Q: The target is the SCP2 sterol-binding domain-containing protein from Brevibacillus: MSEVEIALSKFIANTNSKPCEIAGFNAVYHITLQGKEVGEYEVIFANDRASYQRGFTLDAGCIVELSEADLLKWLNGQLNPAASIITGKLKIQGDMLFSIKLQTLLHTFQI

The starting nanobody, numbered sequentially along its chain, is: QVQLQESGGGLVQAGGSLRLSCAASGSDLSNAAMGWYRQAPGKEREFVATINFNEIPFYADSVKGRFTISRDNAKNTVYLQMNSLKPEDTAVYYCAVRKISYSRRRISPRYWGQGTQVTVSS

Modelled complex:
Amino acid sequence: MSEVEIALSKFIANTNSKPCEIAGFNAVYHITLQGKEVGEYEVIFANDRASYQRGFTLDAGCIVELSEADLLKWLNGQLNPAASIITGKLKIQGDMLFSIKLQTLLHTFQI
Amino acid sequence: QVQLQESGGGLVQAGGSLRLSCAASGSDLSNAAMGWYRQAPGKEREFVATINFNEIPFYADSVKGRFTISRDNAKNTVYLQMNSLKPEDTAVYYCAVRKISYSRRRISPRYWGQGTQVTVSS
């Protein structure tokens, strides 16, 4: 497993340890890693659970693009998402409520 | 190449139930998402439900609690159990399959069935 996949797996496990924080939340996110040919991850919140897989099969409500290094920082609680958006290091497109919810979950369940 | 064969449509009274089935055949259906879309007369085709290979379902808000999607991975078959049907559910229902994509530039195409008519009368 790559470093990103290890980190994502820990974030997913942390989130699933407190399912009340995602109860009733249904969303699909696409994460793409800048500068990587292989760096597509689909994160799914459904049935009061979180999961992820590599590759896309569903339409996403929110698309996230950043470097691998910045994703690792974000998962470790070391990235300021607002500042990263302003500087262009973090690009988020899609439903704004889904964007805010993702940022909240990443902060709450940082590894 | 993916071929889709739908069944289970028909006429039903409001409050009734129908179960749609769609068998998919073809190469490289590993990790494919399977689902249902519908198109009412004079409207655009709209999403109904989808289920990924890990059997995680996702529903349009208009059908949550009334419709249940499931799949049989051994048969590459997806099912839609439609309960508490309303006249507003009247539409042609299309089975759809999307192969997994690793491309950020191209979305894998959806493969479509011919559609099956569902008519809900009062």

A: All the structures and binding effects discussed here are computed predictions, not measurements.

Q: What do N52T, P57A and F58L do together in the binder's CDR2?

A: Computed binding goes up. N52 only grazes the target, whereas T52 rests against target L58. The leucine replacing F58 trades the ring's contacts with target N26 and A27 for one with A46, on a strand. Position 57 skims target A46 and N47 either way. The compact side chains may fit this hydrophobic patch better, though no single mutation can take the credit. All three are carried forward.

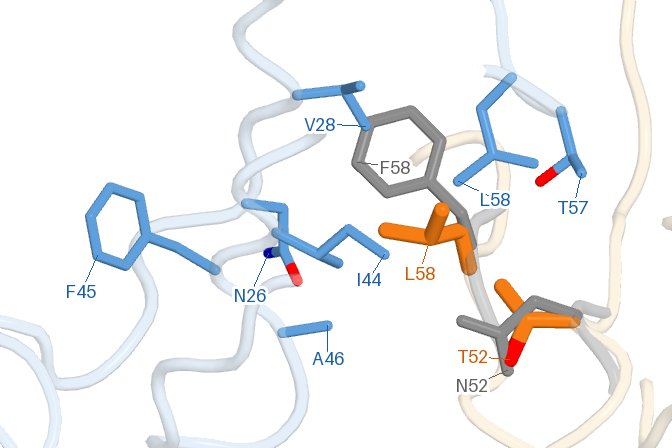
F58L and N52T near target N26, A46 and L58, with old side chains gray, new ones orange and target residues blue. Throughout, dashed lines are the polar contacts of just the one model drawn; a bond that most other predictions lack is treated as absent in the text.

Q: How about R98E, I100L and S101V in CDR3?

A: This variant is predicted to be severely damaging and is dropped. In the best design so far, R98 forms a salt bridge with target D59, I100 lies against target G55 and T57, and the backbone of S101 hydrogen-bonds to that of target F56. The variant cannot be placed reliably. A glutamate facing D59 could be repelled, but the three mutations are not separated here.

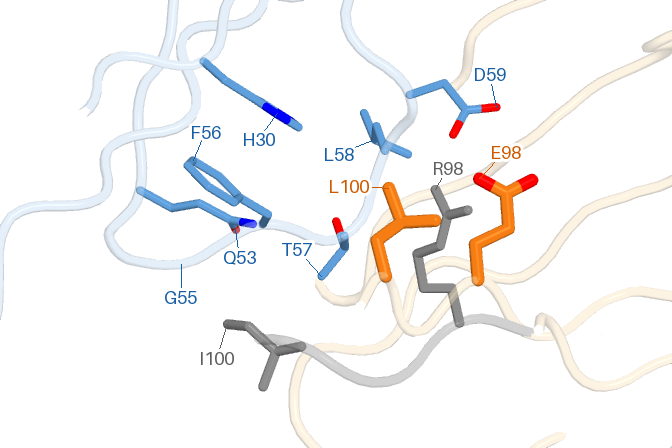
I100L and R98E, overlaid on the earlier pose, with target G55, T57 and D59.

Q: And I100Y with I107Q?

A: Computed binding falls steeply, so both isoleucines stay. They cover one target loop, I100 at G55 and T57 and I107 at F56. No dependable arrangement emerges for their replacements. Tyrosine may be too bulky there, or polar glutamine may be a poor partner for the target's phenyl ring.

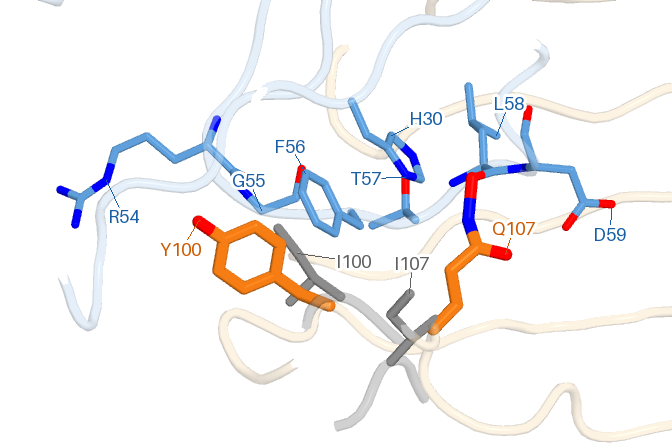
I100Y and I107Q beside target G55, F56 and T57.

Q: What happens when two binder arginines change, as R98K and R104Q?

A: The pair is predicted to be highly damaging and is not kept. R98 touches target T57 as well as pairing with D59, and R104 leans on target T32. Where the new side chains would sit is unclear. Lysine keeps the charge but lacks arginine's reach and flat guanidinium group, which may matter at D59, although R104Q could also contribute.

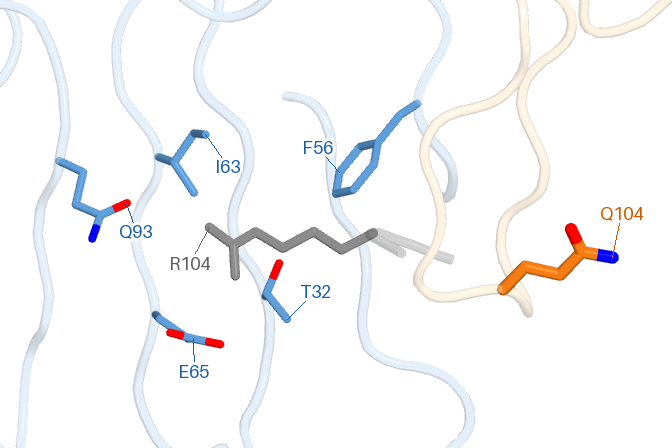
R104Q, superimposed on the earlier pose, near target T32, I63 and E65.

Q: What does Y102R do alone?

A: It sends computed binding sharply down, and Y102 stays. This CDR3 tyrosine lies against target R54 and G55, and with arginine the complex has no trustworthy geometry. One plausible reason is that the mutation brings a positive charge close to that of R54.

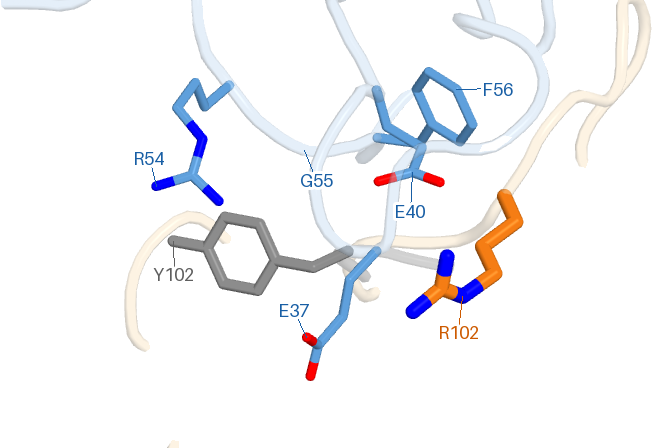
Y102R, laid onto the earlier pose, with target E40, R54 and G55.

Q: What about R104S with I107L?

A: These are predicted to be advantageous, and both join the best design so far. Where R104 reaches target T32, the small serine nestles against target H30, F56 and I63. L107 keeps the contact with target F56 and adds H30, while binder Y102 gains target E40. Removing the long arginine may let CDR3 settle against the target's strands, with leucine's shape possibly helping.

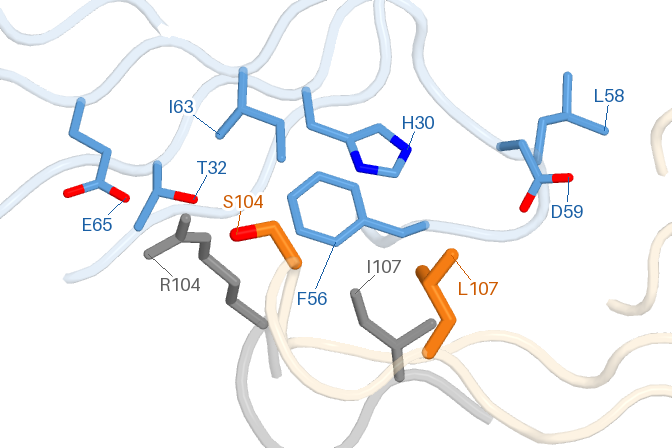
R104S and I107L among target H30, T32, F56 and I63.

Q: From there, how do N31Q and L107T fare?

A: Computed binding goes down, and neither is adopted. Position 31, in CDR1, just brushes target T57 with either amide. T107, however, has no lasting contact, giving up leucine's hold on target H30 and F56. Binder Y102 also loses target E40, and S104 loses target F56. Threonine is probably too short and polar for this aromatic patch.

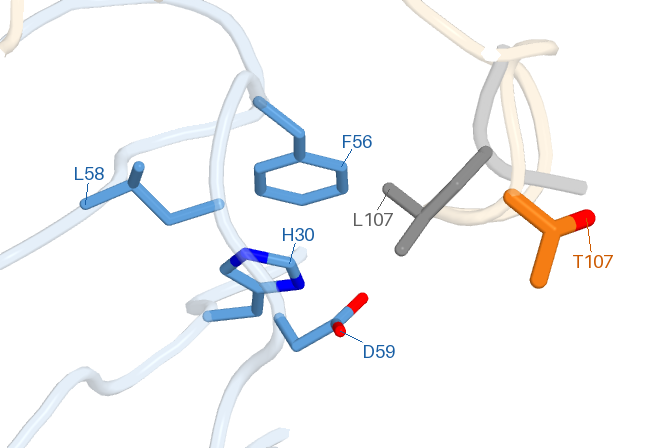
L107T with target H30, F56, L58 and D59.

Q: What is the effect of I100L by itself?

A: It is predicted to be tolerated, with no real gain, so I100 remains. Leucine covers target G55 and T57 as isoleucine does and also touches F56. That points to R98E or S101V as the likelier trouble in the earlier variant containing I100L, though the surrounding design has since changed.

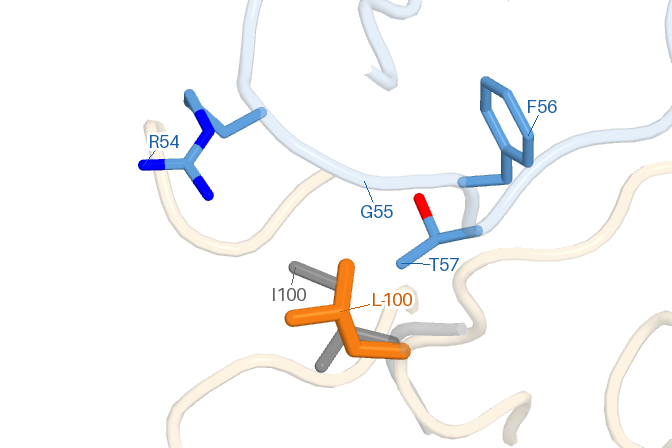
I100L next to target G55, F56 and T57.

Q: Suppose T52I, I100Y and L107W come together?

A: Computed binding drops a long way, and the variant is discarded. The existing residues meet target L58 from position 52, G55 and T57 from 100, and H30 and F56 from 107. Each replacement is larger, so crowding is a reasonable guess, but the variant's placement is too uncertain to show it.

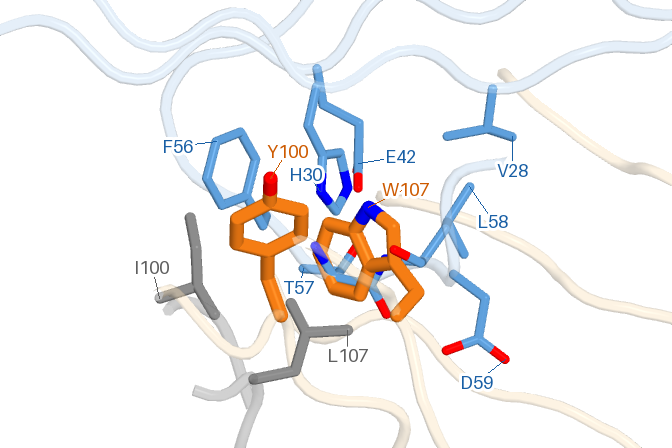
L107W and I100Y, overlaid on the earlier pose, near target H30, F56 and T57.

Q: And T52I with its CDR2 neighbor F53Y?

A: That is predicted to be very damaging, and both are left out. T52 sits against target L58, whereas F53 has no consistent partner, and the variant finds no convincing position. Isoleucine may fit poorly where a smaller polar residue sits, but the contacts do not tell which mutation is responsible.

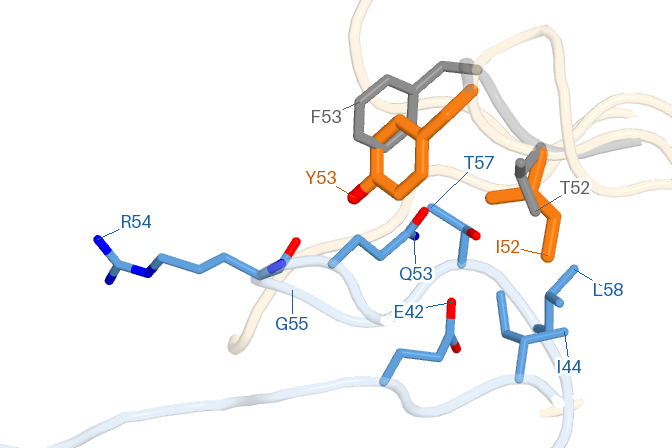
T52I and F53Y, set on the earlier pose, with target I44, Q53 and L58.

Q: What comes of I100P plus S104R, which restores that arginine?

A: Computed binding declines, so the best design so far stands. Proline still meets target G55 and T57, but R104 returns to target T32, abandoning serine's contacts with H30, F56 and I63. Binder L107 swaps target H30 for D59 and Y102 loses target E40, although I56 gains target S51. This fits a preference for a small residue at 104, though proline could also constrain the loop.

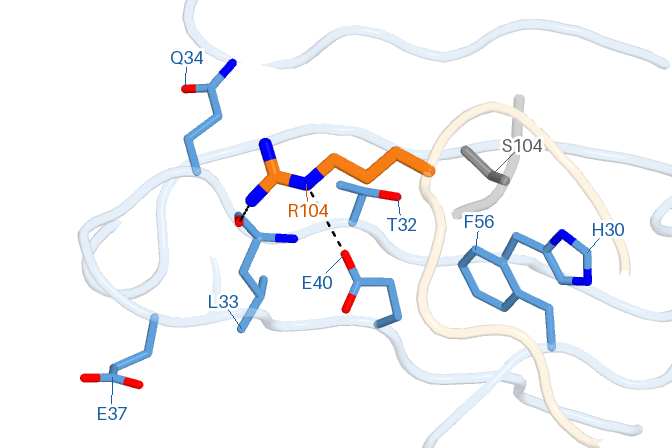
S104R near target H30, T32, E40 and F56.

Q: Does K99R make a difference?

A: Computed binding is essentially unchanged, and K99 is retained. Either positive side chain at this CDR3 position makes only glancing contact with target F56 and T57, which may be why the exchange matters little. Binder S104 loses its contact with target F56 at no evident cost.

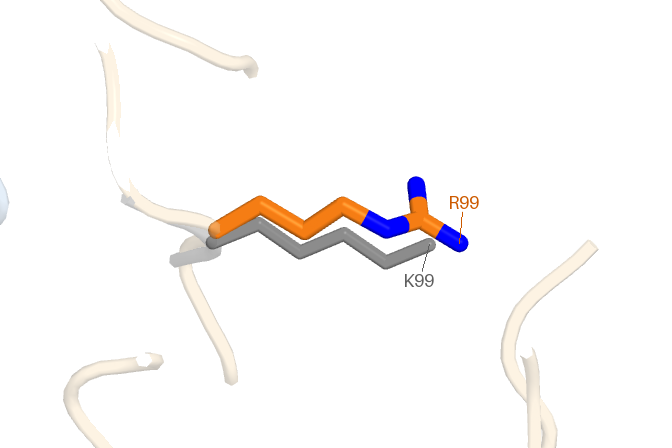
K99R, with no target residue near enough to be drawn.

Q: What about Y102N?

A: Asparagine is predicted to be tolerated, though it is not carried forward. It keeps target E40 and lets go of G55. Elsewhere, binder F53 gains target T57, binder L58 shifts from target A46 to target L58, and S104 and L107 lose target F56 and H30 respectively. The ring at 102 thus seems dispensable, suggesting that Y102R suffers from arginine's charge or length.

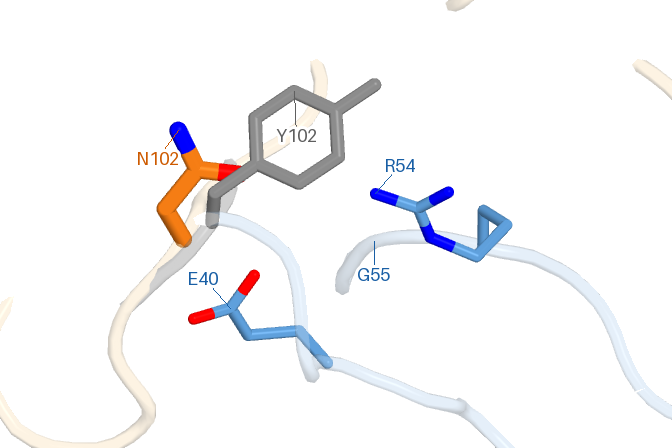
Y102N beside target E40, R54 and G55.

Q: How does CDR3 take R98Y, K99N and R105K?

A: Computed binding plunges, and none is kept. R98 and R105 form salt bridges with target D59 and E65 respectively, while K99 is peripheral. The variant has no reliable bound position. Tyrosine cannot supply the charge at 98, and the loop loses two positive charges overall, which probably suits these acidic partners poorly.

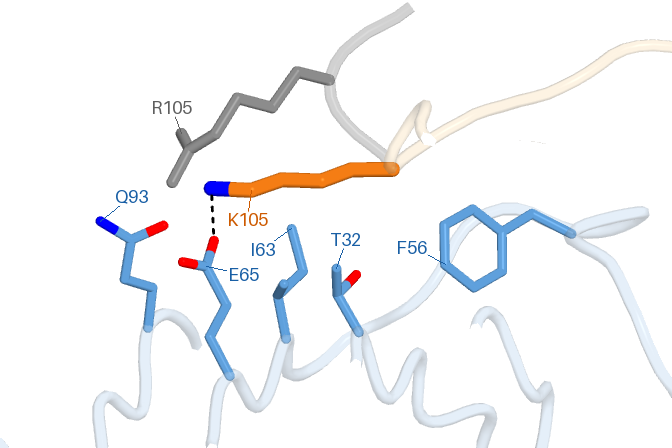
R105K with target T32, I63 and E65.

Q: What do T50D, S104E and L107F do?

A: Together they are predicted to be strongly damaging, so the design stays as it is. Before the change, T50 in CDR2 touches target L58, S104 fits against target H30, F56 and I63, and L107 shares H30 and F56. The new contacts cannot be assigned with confidence. Burying carboxylates against largely nonpolar surfaces could be costly, and phenylalanine may add crowding.

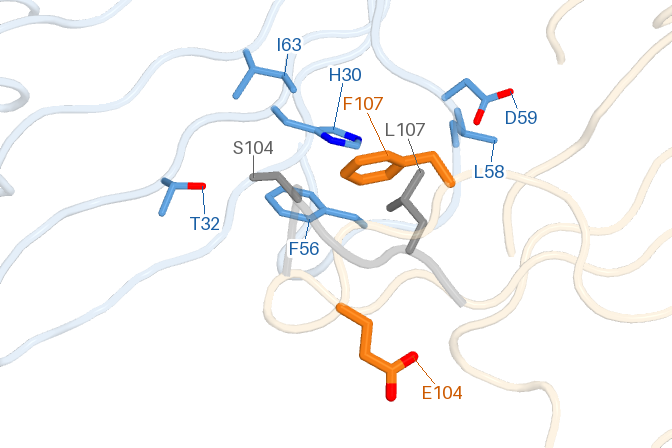
L107F and S104E, superimposed on the earlier pose, among target H30, F56 and I63.

Q: And the binder mutations L58I and S104D?

A: Computed binding goes far down, and the pair is set aside. Binder L58 rests on target I44 and A46, which isoleucine only skims, along with target V28 and L58. D104 leaves serine's site and merely grazes target T32. Binder Y102 loses target E40, and new contacts from I56 to target S51 and from L107 to target L58 and D59 do not compensate. Both the looser CDR2 fit and the charge at 104 may contribute.

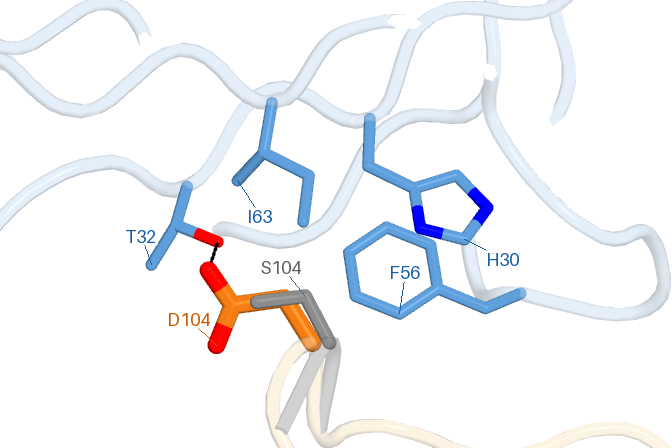
S104D near target H30, T32, F56 and I63.

Q: What if T52N puts the original asparagine back?

A: Computed binding holds about level, and T52 stays. Threonine's contact with target L58 gives way to a hydrogen bond with target Q53, apparently an even trade. This hints that the first variant's gain owes more to P57A or F58L than to N52T.

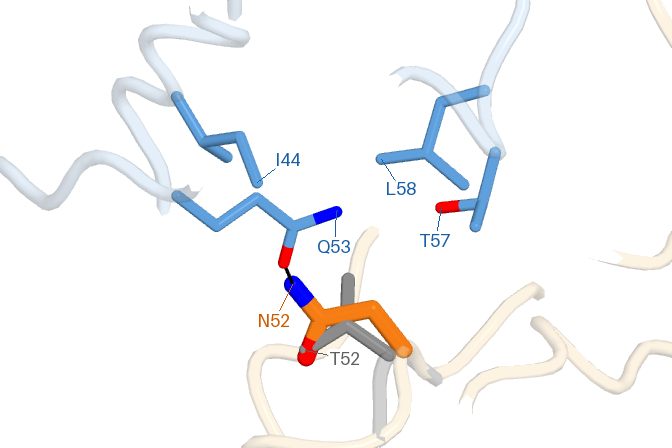
T52N with target I44, Q53, T57 and L58.

Q: How does L107M fare?

A: Methionine is predicted to be advantageous and is kept. It preserves leucine's contacts with target H30 and F56 and extends to T57. Binder I56 picks up target S51 and binder L58 picks up target L58, while S104 loses target F56. A flexible, unbranched hydrophobic chain seems to follow this surface between strand and loop better than leucine does.

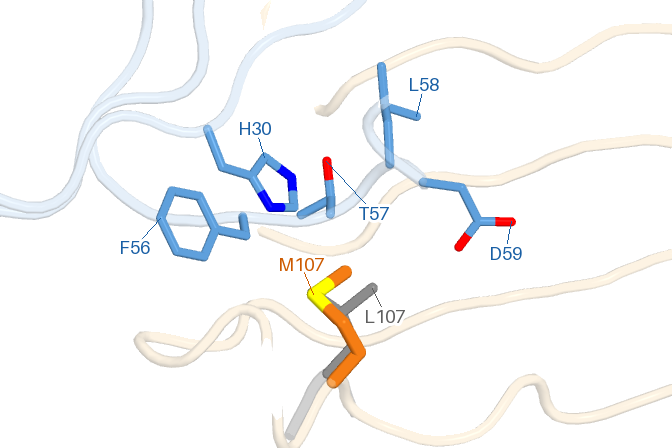
L107M against target H30, F56 and T57.

Q: Which design is best overall?

A: The one carrying N52T, P57A, F58L, R104S and I107M. Its computed binding is far above the starting design's, and its interface is modelled with confidence: QVQLQESGGGLVQAGGSLRLSCAASGSDLSNAAMGWYRQAPGKEREFVATITFNEIALYADSVKGRFTISRDNAKNTVYLQMNSLKPEDTAVYYCAVRKISYSSRRMSPRYWGQGTQVTVSS

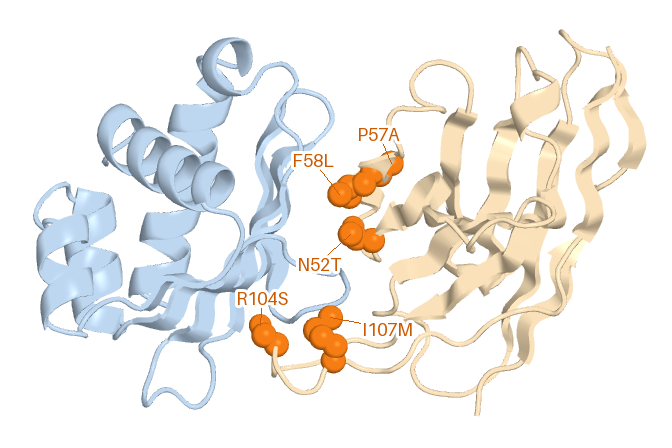
The whole final complex, with the target pale blue, the binder pale orange and side chains that differ from the start as orange spheres.

Q: What does this target want from a binder?

A: The predictions favor a CDR3 that grips the target loop from G55 to D59. Binder R98 and R110 pair with target D59, isoleucine or leucine at 100 covers target G55 and T57, and the S101 backbone bonds to target F56. Around target H30, they favor a small uncharged residue at 104, where serine ends up hydrogen-bonding to H30 and touching I63, and a flexible hydrophobic one at 107. Methionine there is the only gain traced to a single mutation. In CDR2, threonine or asparagine serves at 52, alongside A57, whose backbone bonds to target N47, and a leucine at 58 against target L58.

The clearest thing to avoid is arginine at 102. The predictions also disfavor variants that replace R98, put charge at 104, use polar or aromatic residues at 107, or carry I52 or Y100, though those warnings all come from mutations made in combination.